Biochemist: Which surface does this nanobody cover on its target, an HPt domain-containing protein from Campylobacter?

The target sequence is: MGLLEQLEIKYDLDIVGDFLTHFGIMVESLDPLIINLSRKDLFKNNIDELFRIFHNIKSASGFLQLDPIIKLSSLCEDILEEVRSKKNLYESASNELIDWLLLIADQMEIYRRDIENDEIYFHILNPKIIQIPRNLFS

The starting nanobody is: QVQLVESGGGLVQAGGSLRLSCAASGSDSKILLMGWYRQAPGKQRDFLAVILSVGITDYADSVKGRFTISRDNAKNTAYLQMNSLKVEDTAVYYCAAITPANLEEVYWGQGTQVTVSS

Predicted complex (target, then binder):
């Protein structure tokens, strides 16, 4: 029994449909926000927006008990909270942070497709994601 | 400043099991990452396993299926369950940790000896 079928048995179809629509919109917004963290004029606002997006992904996936998405969004939230607390001391994100966040966005897209294609299991996490960025700012 | 104390090492027969513990203290914030490494005499320190505060894990291929990492976030403690031990697992085992407030620094324990006899 695939992921989508399991959700549709366990939860109201309107709730599942709304989640997939909203999750898709949030995931599709990630790459432009992340890439522009290198721009001084966008850095602070995009950090705040990315934090909000991953917080919303965590909350929505938590309601449906989608453990891999919960864990990944929670990890991102932890790192982005650190970035957000120091963003006024710096002008842009490091390439290391940007590259890491792009890996996160790719993984979220994989998870989205896993649900939409009714896959049996979520794909495994890209192991590079476990290599937490050590330098956050440029 | 984070301090790490490993325990649970010792002498074990090949095919046996051991459980290592790593207790972390001295952090006002959560510990983002805890990991286990080992160093045999004359060799470099090798990665074994890592666990993030969110529960995500990864393993070196050499120990996958035999070793299991876990953690108790309330106690700031990580565990390494080592099964089907081999003589080549003989080493000093080290715990490592990273905090979100200081991502550039890896904190290390003093190590615990594991000796696997044939």
């Amino acid at each position: 029994m695939g992921l989508l079928e399991q959700l549709e048995i366990k939860y109201d179809l309107d709730i599942v449909g709304d989640f997939l629509t909203h999750f898709g919109i949030m995931v599709e917004s990630l790459d432009p926000l992340i890439i522009n963290l290198s721009r001084k004029d966008l850095f602070k606002n995009n950090i705040d927006e990315l934090f909000r997006i991953f917080h919303n992904i965590k909350s929505a996936s938590g309601f449906l008990q989608l453990d891999p998405i919960i864990k990944l969004s929670s990890l991102c939230e932890d790192i982005l909270e650190e970035v957000r607390s120091k963003k006024n001391l710096y002008e842009s994100a490091s390439n290391e942070l940007i590259d890491w966040l792009l890996l996160i966005a790719d993984q979220m897209e994989i998870y989205r497709r896993d649900i939409e294609n009714d896959e049996i299991y979520f794909h495994i996490l890209n192991p590079k994601i476990i290599q937490i960025p050590r330098n956050l700012f440029s | 400043q984070v301090q790490l104390v490993e325990s649970g090492g010792g002498l074990v027969q090949a095919g046996g099991s051991l459980r290592l513990s790593c207790a972390a203290s001295g952090s006002d914030s959560k510990i983002l990452l805890m990991g286990w490494y080992r160093q045999a005499p004359g060799k470099q320190r090798d990665f074994l396993a890592v666990i993030l505060s969110v529960g995500i894990t990864d393993y070196a291929d050499s120990v996958k299926g035999r070793f299991t990492i876990s953690r108790d976030n309330a106690k700031n403690t990580a565990y390494l369950q080592m099964n089907s031990l081999k003589v080549e697992d003989t080493a000093v085992y080290y715990c490592a940790a990273i905090t979100p407030a200081n991502l550039e620094e890896v904190y290390w324990g003093q190590g615990t000896q594991v000796t696997v006899s044939s």

Structural biologist: It covers a helical face bearing target K71, S74, L75 and D78, and a neighboring stretch with L125, I130, I132, R134 and L136. Numbering is sequential along each chain, without an antibody scheme. Every structure and binding outcome here is computed rather than measured.

Biochemist: Call the best design so far the parent. Replacements are always in the binder, and the residues they touch are the target's. What about L52D in CDR2, where leucine rests against target L75?

Structural biologist: It is predicted to diminish binding greatly, and no reliable pose emerges. Burying a charge against leucine is probably costly.

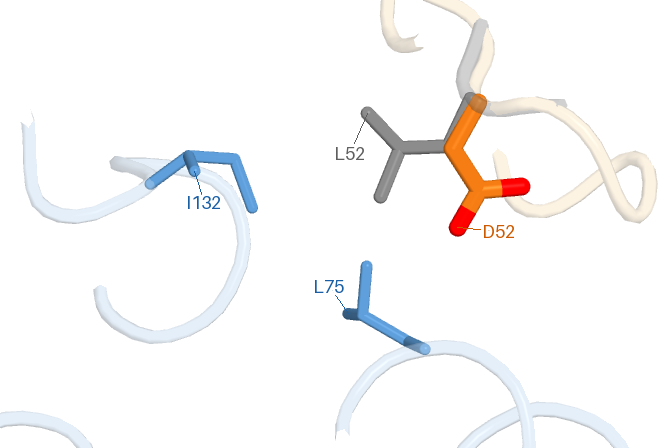
L52D overlaid on the parent's pose near target L75 and I132, with the old side chain gray, the new one orange and target residues blue. Here and below, any dashes link polar atoms that lie close in one sampled model; a bond that most other predictions lack is treated as absent in the text.

Biochemist: And L33F, L52M and G55M together? L33 grazes target I130 and I132, L52 meets L75, and G55 brushes K71.

Structural biologist: This variant is expected to be a much weaker binder. Its placement is uncertain; added bulk may crowd the interface, but no single replacement can be blamed.

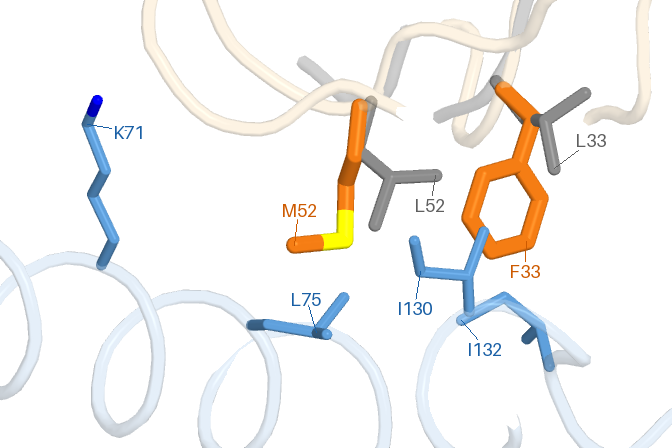
L52M and L33F overlaid on the parent's pose, with target K71, L75, I130 and I132.

Biochemist: In CDR3, P100 only skims target E82. What does P100K do?

Structural biologist: Predicted affinity increases, making this the parent. The lysine lies against target D78 and forms a salt bridge with E81, so its reach and charge plausibly suit this acidic patch. Binder L32 also gains contact with D78, and binder L52 with I130.

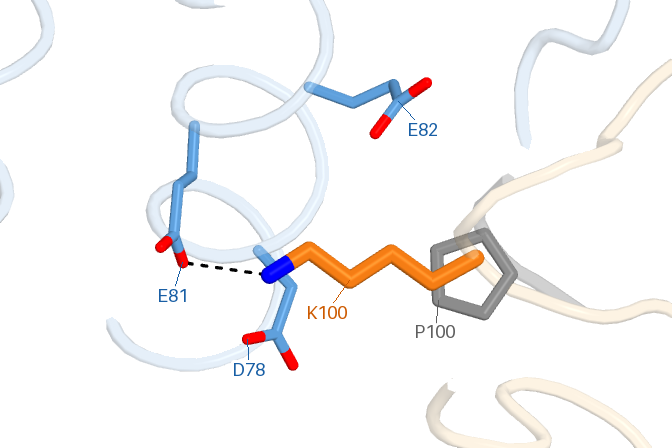
P100K beside target D78, E81 and E82.

Biochemist: How about L32I, A101H and L103S? L32 contacts target D78 and I132, and A101 grazes E82 and K86. L103 rests on R134 and L136, with a backbone hydrogen bond to R134.

Structural biologist: The modelled interaction gets far weaker, leaving no trustworthy pose. Reshaping one leucine and swapping another for a small polar residue may remove hydrophobic support.

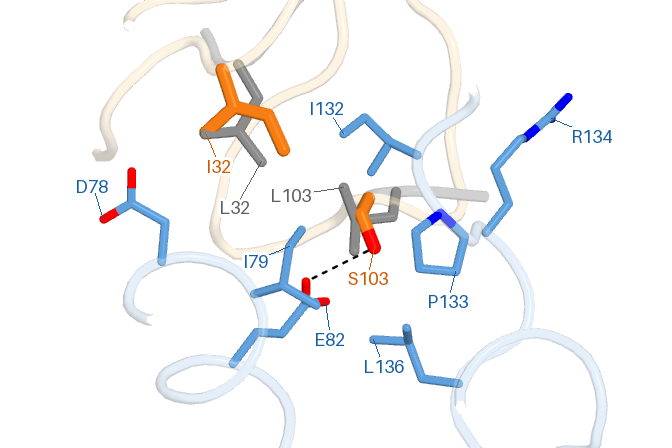
L103S and L32I with target D78, I132, R134 and L136.

Biochemist: I56 nestles against target K71, L125 and I130. What happens with I56V?

Structural biologist: That is expected to hurt. Valine keeps target L125 and I130 but loses K71, suggesting that isoleucine's extra carbon supplies useful reach.

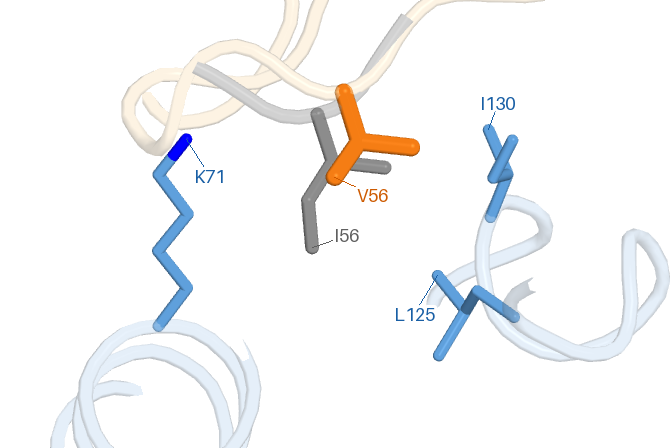
I56V among target K71, L125 and I130.

Biochemist: What of V50L, T57P and L103V? V50 and T57 lightly touch target I130, while L103 sits on R134 and L136.

Structural biologist: Predicted affinity decreases sharply. L50 now meets target I130 and V103 keeps leucine's partners, while binder V54 loses S74. These modest shifts don't explain so large a drop.

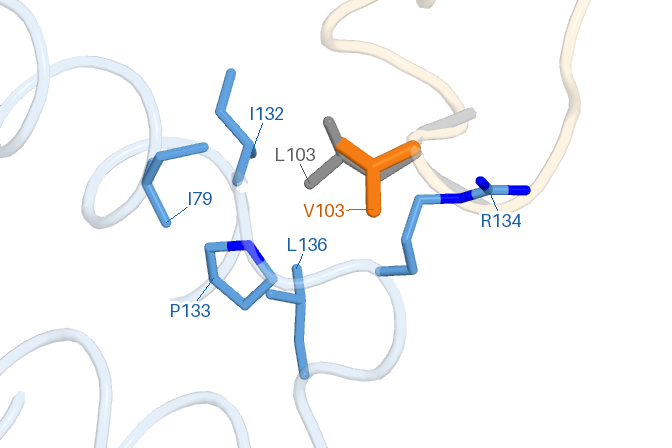
L103V near target I132, R134 and L136.

Biochemist: Suppose L103W comes with A101T and V106P. Besides L103's hold on target R134 and L136, A101 skims E82 and K86, and V106 skims R134.

Structural biologist: The combination is expected to hurt badly. Tryptophan adds contacts with target I79 and E82 and hydrogen bonds to the backbone of P133 and R134, while binder P106 and I98 settle against R134. However, T101 has no stable partner, and binder K100 loses packing against D78 and E81. Gains in one part of the loop may come at another's expense.

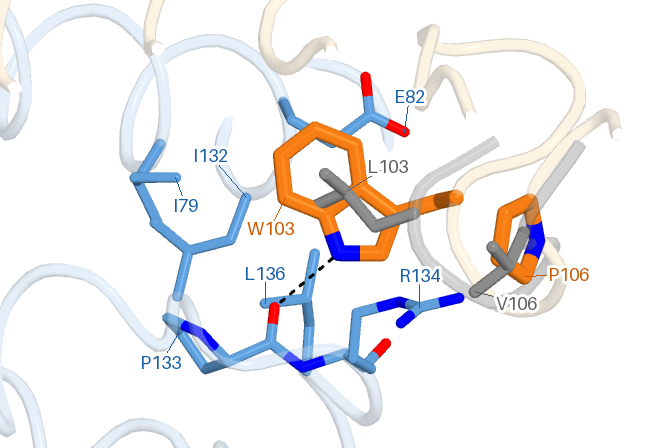
L103W and V106P with target I79, E82, P133, R134 and L136.

Biochemist: In the parent, I98 and V106 both just brush target R134. What about I98R with V106D?

Structural biologist: The pair is predicted to boost binding and is carried forward. R98 hydrogen-bonds to the backbone of target I132 and P133, and D106 forms a salt bridge with R134, though binder L103 loses its backbone bond. The aspartate may offset the repulsion between the two nearby arginines.

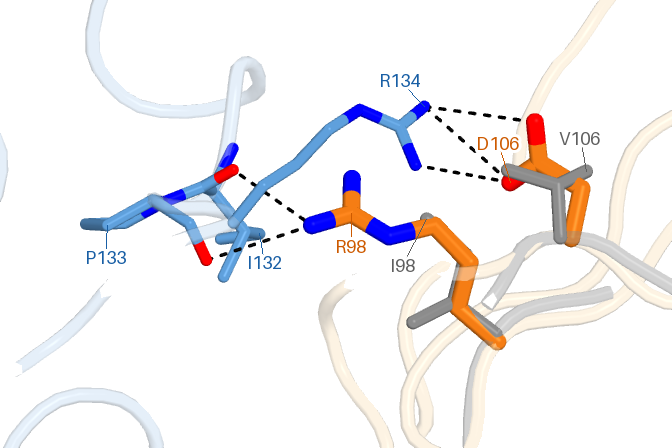
I98R and V106D beside target I132, P133 and R134.

Biochemist: Then R98K with K100P? R98 holds that target backbone, and K100 lies along D78, E81 and E82.

Structural biologist: The modelled interaction gets weaker. K98 makes no lasting contact, P100 meets only target E82, and binder D106 loses its salt bridge. Positive charge alone seems insufficient at 98, though the proline may share the blame.

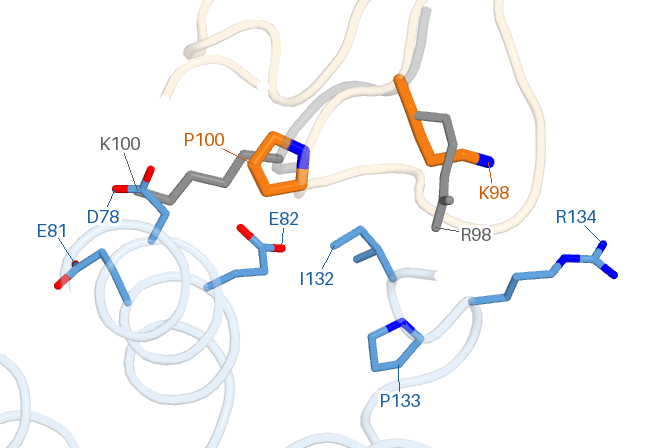
K100P and R98K with target D78, E81, E82, I132, P133 and R134.

Biochemist: Consider I31L, R98G and E104L. I31 has no regular partner, R98 bonds to target I132 and P133, and E104's backbone bonds to R134.

Structural biologist: A far weaker binder is expected, with no dependable placement. Glycine cannot supply arginine's side-chain hydrogen bonds and may loosen the loop, but its effect isn't isolated.

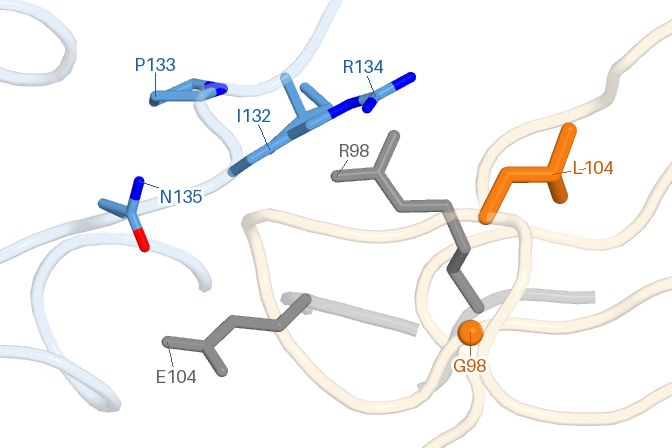
R98G and E104L near target I132, P133, R134 and N135.

Biochemist: And A101S alone, where alanine grazes target E82 and K86?

Structural biologist: Predicted affinity is essentially unchanged, so the parent stays. Serine touches the same residues just as lightly, probably too peripheral to matter.

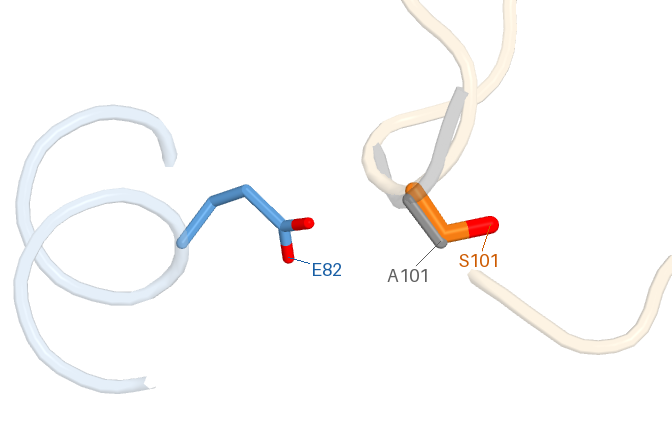
A101S beside target E82.

Biochemist: What about R98L and D106E, replacing the arginine bonded to the target backbone and the aspartate paired with target R134?

Structural biologist: Together they are predicted to diminish binding. E106 keeps the salt bridge and L98 leans on target R134, but arginine's hydrogen bonds vanish, as does binder E104's. Packing apparently doesn't make up for them.

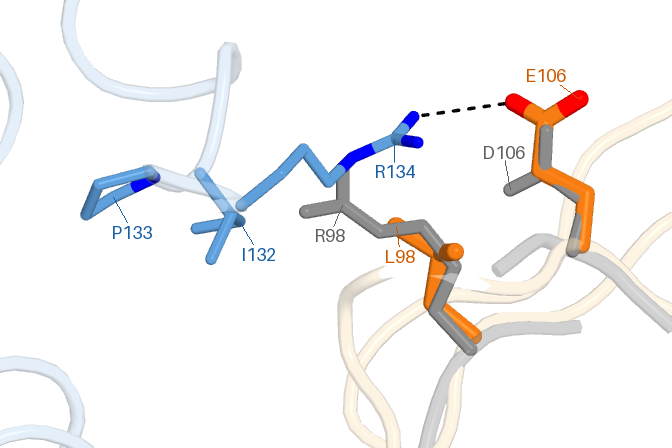
R98L and D106E with target I132, P133 and R134.

Biochemist: And R98G, K100P and D106A? The old residues engage the target's backbone at I132 and P133, its acidic patch, and R134, respectively.

Structural biologist: Predicted affinity decreases steeply. G98 and A106 have no steady partners, P100 meets only target E82, and binder I56 loses K71. Losing both salt bridges along with the hydrogen bonds is the likely cause.

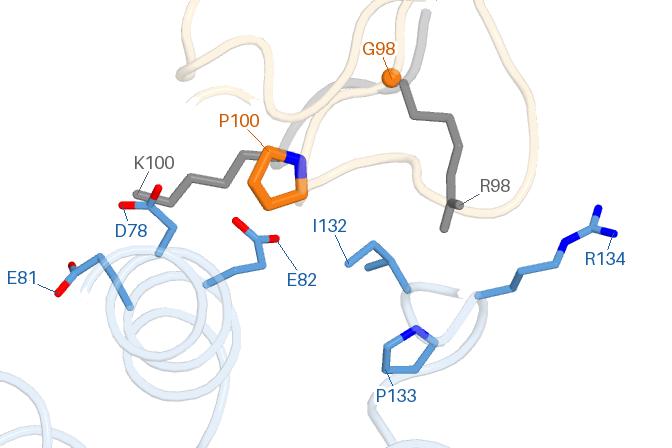
K100P and R98G near target D78, E81, E82, I132, P133 and R134.

Biochemist: How do D28T, K100L and A101S fare? D28 has no steady contact, K100 spans target D78, E81 and E82, and A101 skims E82 and K86.

Structural biologist: They are expected to help, and this variant becomes the parent. L100 gives up target E81 but lies against D78, I79 and E82, while binder L33 and L103 gain I132. T28 remains unengaged and S101 peripheral. Better hydrophobic packing is a plausible reason, although K100L is not tested alone.

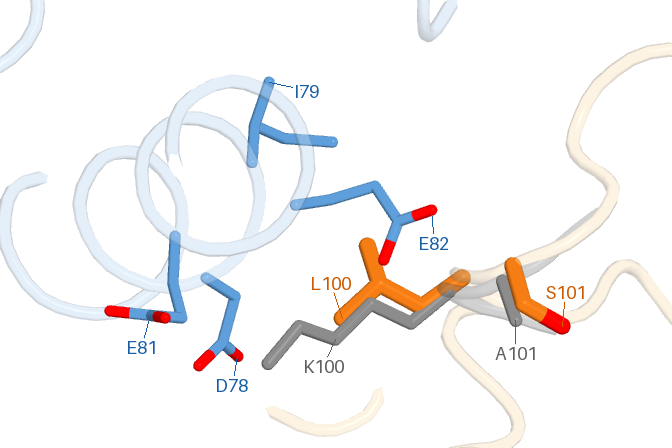
K100L and A101S with target D78, I79, E81 and E82.

Biochemist: What follows from L52M, R98F and D106N? L52 now contacts target L75 and I132, R98 bonds to the backbone, and D106 pairs with R134.

Structural biologist: The modelled interaction gets much weaker, and the pose is unresolved. Phenylalanine lacks arginine's hydrogen-bond donors and asparagine lacks aspartate's charge, which could both matter, as could the methionine.

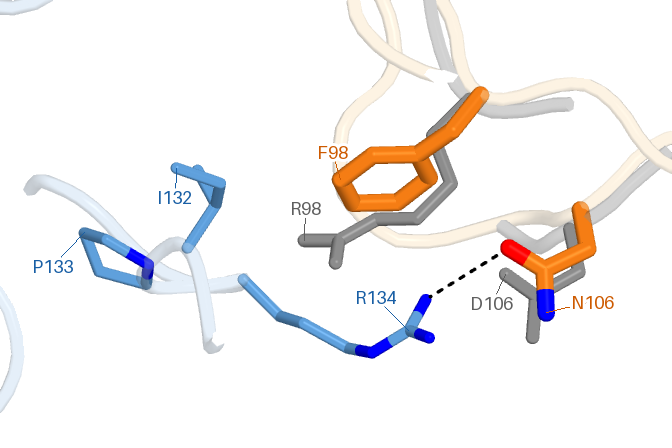
R98F and D106N beside target I132, P133 and R134.

Biochemist: What about R98W by itself, at the position bonding to target I132 and P133?

Structural biologist: It is predicted to diminish binding severely. Tryptophan merely brushes target R134, binder E104 loses its backbone bond, and binder K30 loses packing against D78. This suggests that bulk cannot stand in for arginine's flexible reach and hydrogen bonds.

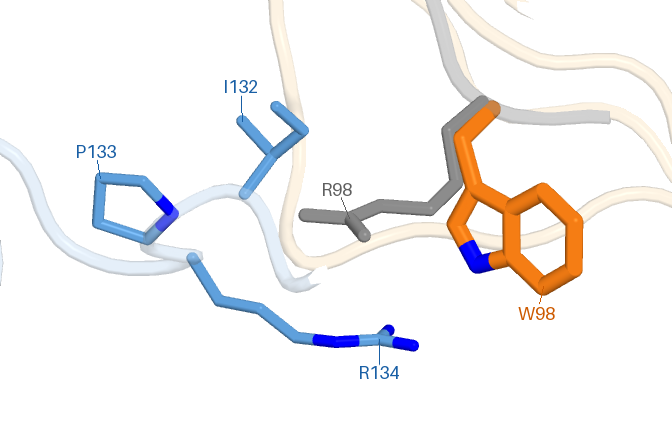
R98W near target I132, P133 and R134.

Biochemist: And L52Y, where leucine sits against target L75 and I132?

Structural biologist: That variant is expected to be a weaker binder. Tyrosine contacts target I130 and I132 and hydrogen-bonds to the I130 backbone, but leaves L75. Binder L33 and I56 lose some packing, and R98 loses its bond to I132, so the ring probably displaces its neighbors.

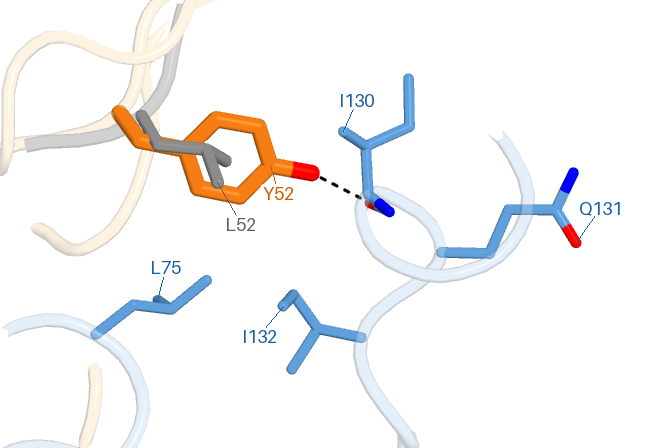
L52Y with target L75, I130, Q131 and I132.

Biochemist: S53 lightly touches target D78. What does S53W do?

Structural biologist: The modelled interaction stays about the same, and the parent is kept. Tryptophan also just grazes D78, perhaps pointing its ring toward solvent.

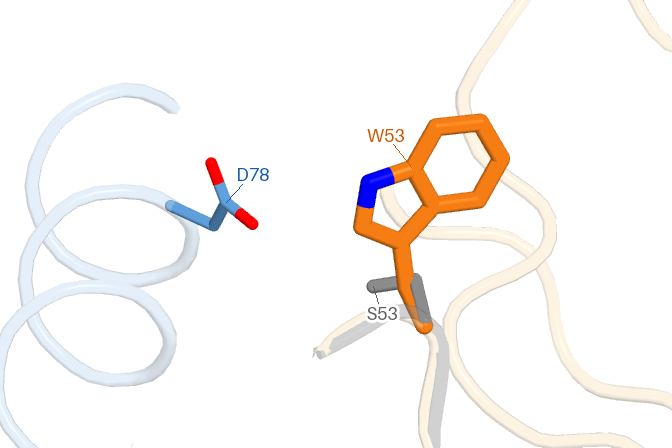
S53W beside target D78.

Biochemist: Which design comes out best overall?

Structural biologist: The one carrying D28T, I98R, P100L, A101S and V106D. It has a confidently modelled interface and is expected to be a much stronger binder than the starting nanobody.

Its sequence is: QVQLVESGGGLVQAGGSLRLSCAASGSTSKILLMGWYRQAPGKQRDFLAVILSVGITDYADSVKGRFTISRDNAKNTAYLQMNSLKVEDTAVYYCAARTLSNLEEDYWGQGTQVTVSS

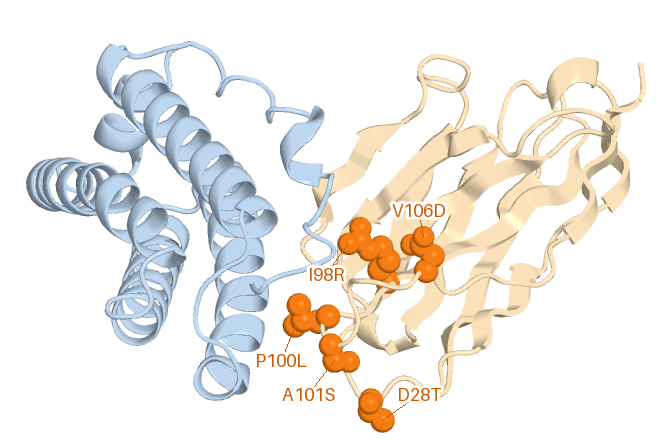
The whole final complex, with the target pale blue, the binder pale orange and side chains that differ from the start as orange spheres.

Biochemist: So what does this target want from a binder?

Structural biologist: The predictions favor aliphatic side chains over its hydrophobic patch: binder L52 against target L75 and I132, and I56 reaching K71, L125 and I130. Binder L32, L33, V54 and L103 extend that packing, while K30 pairs with target D78.

In CDR3, they favor arginine at 98 to hydrogen-bond with the target backbone, alongside an acidic residue at 106 facing target R134. At 100, lysine is preferred to proline, and the best design has leucine reaching target I79. Binder positions 53 and 101 tolerate the single replacements tried.

They argue against aspartate or tyrosine at 52, a shorter side chain at 56, and giving up arginine at 98. Every variant replacing L103 is also predicted to bind far more weakly, though each carries other replacements too.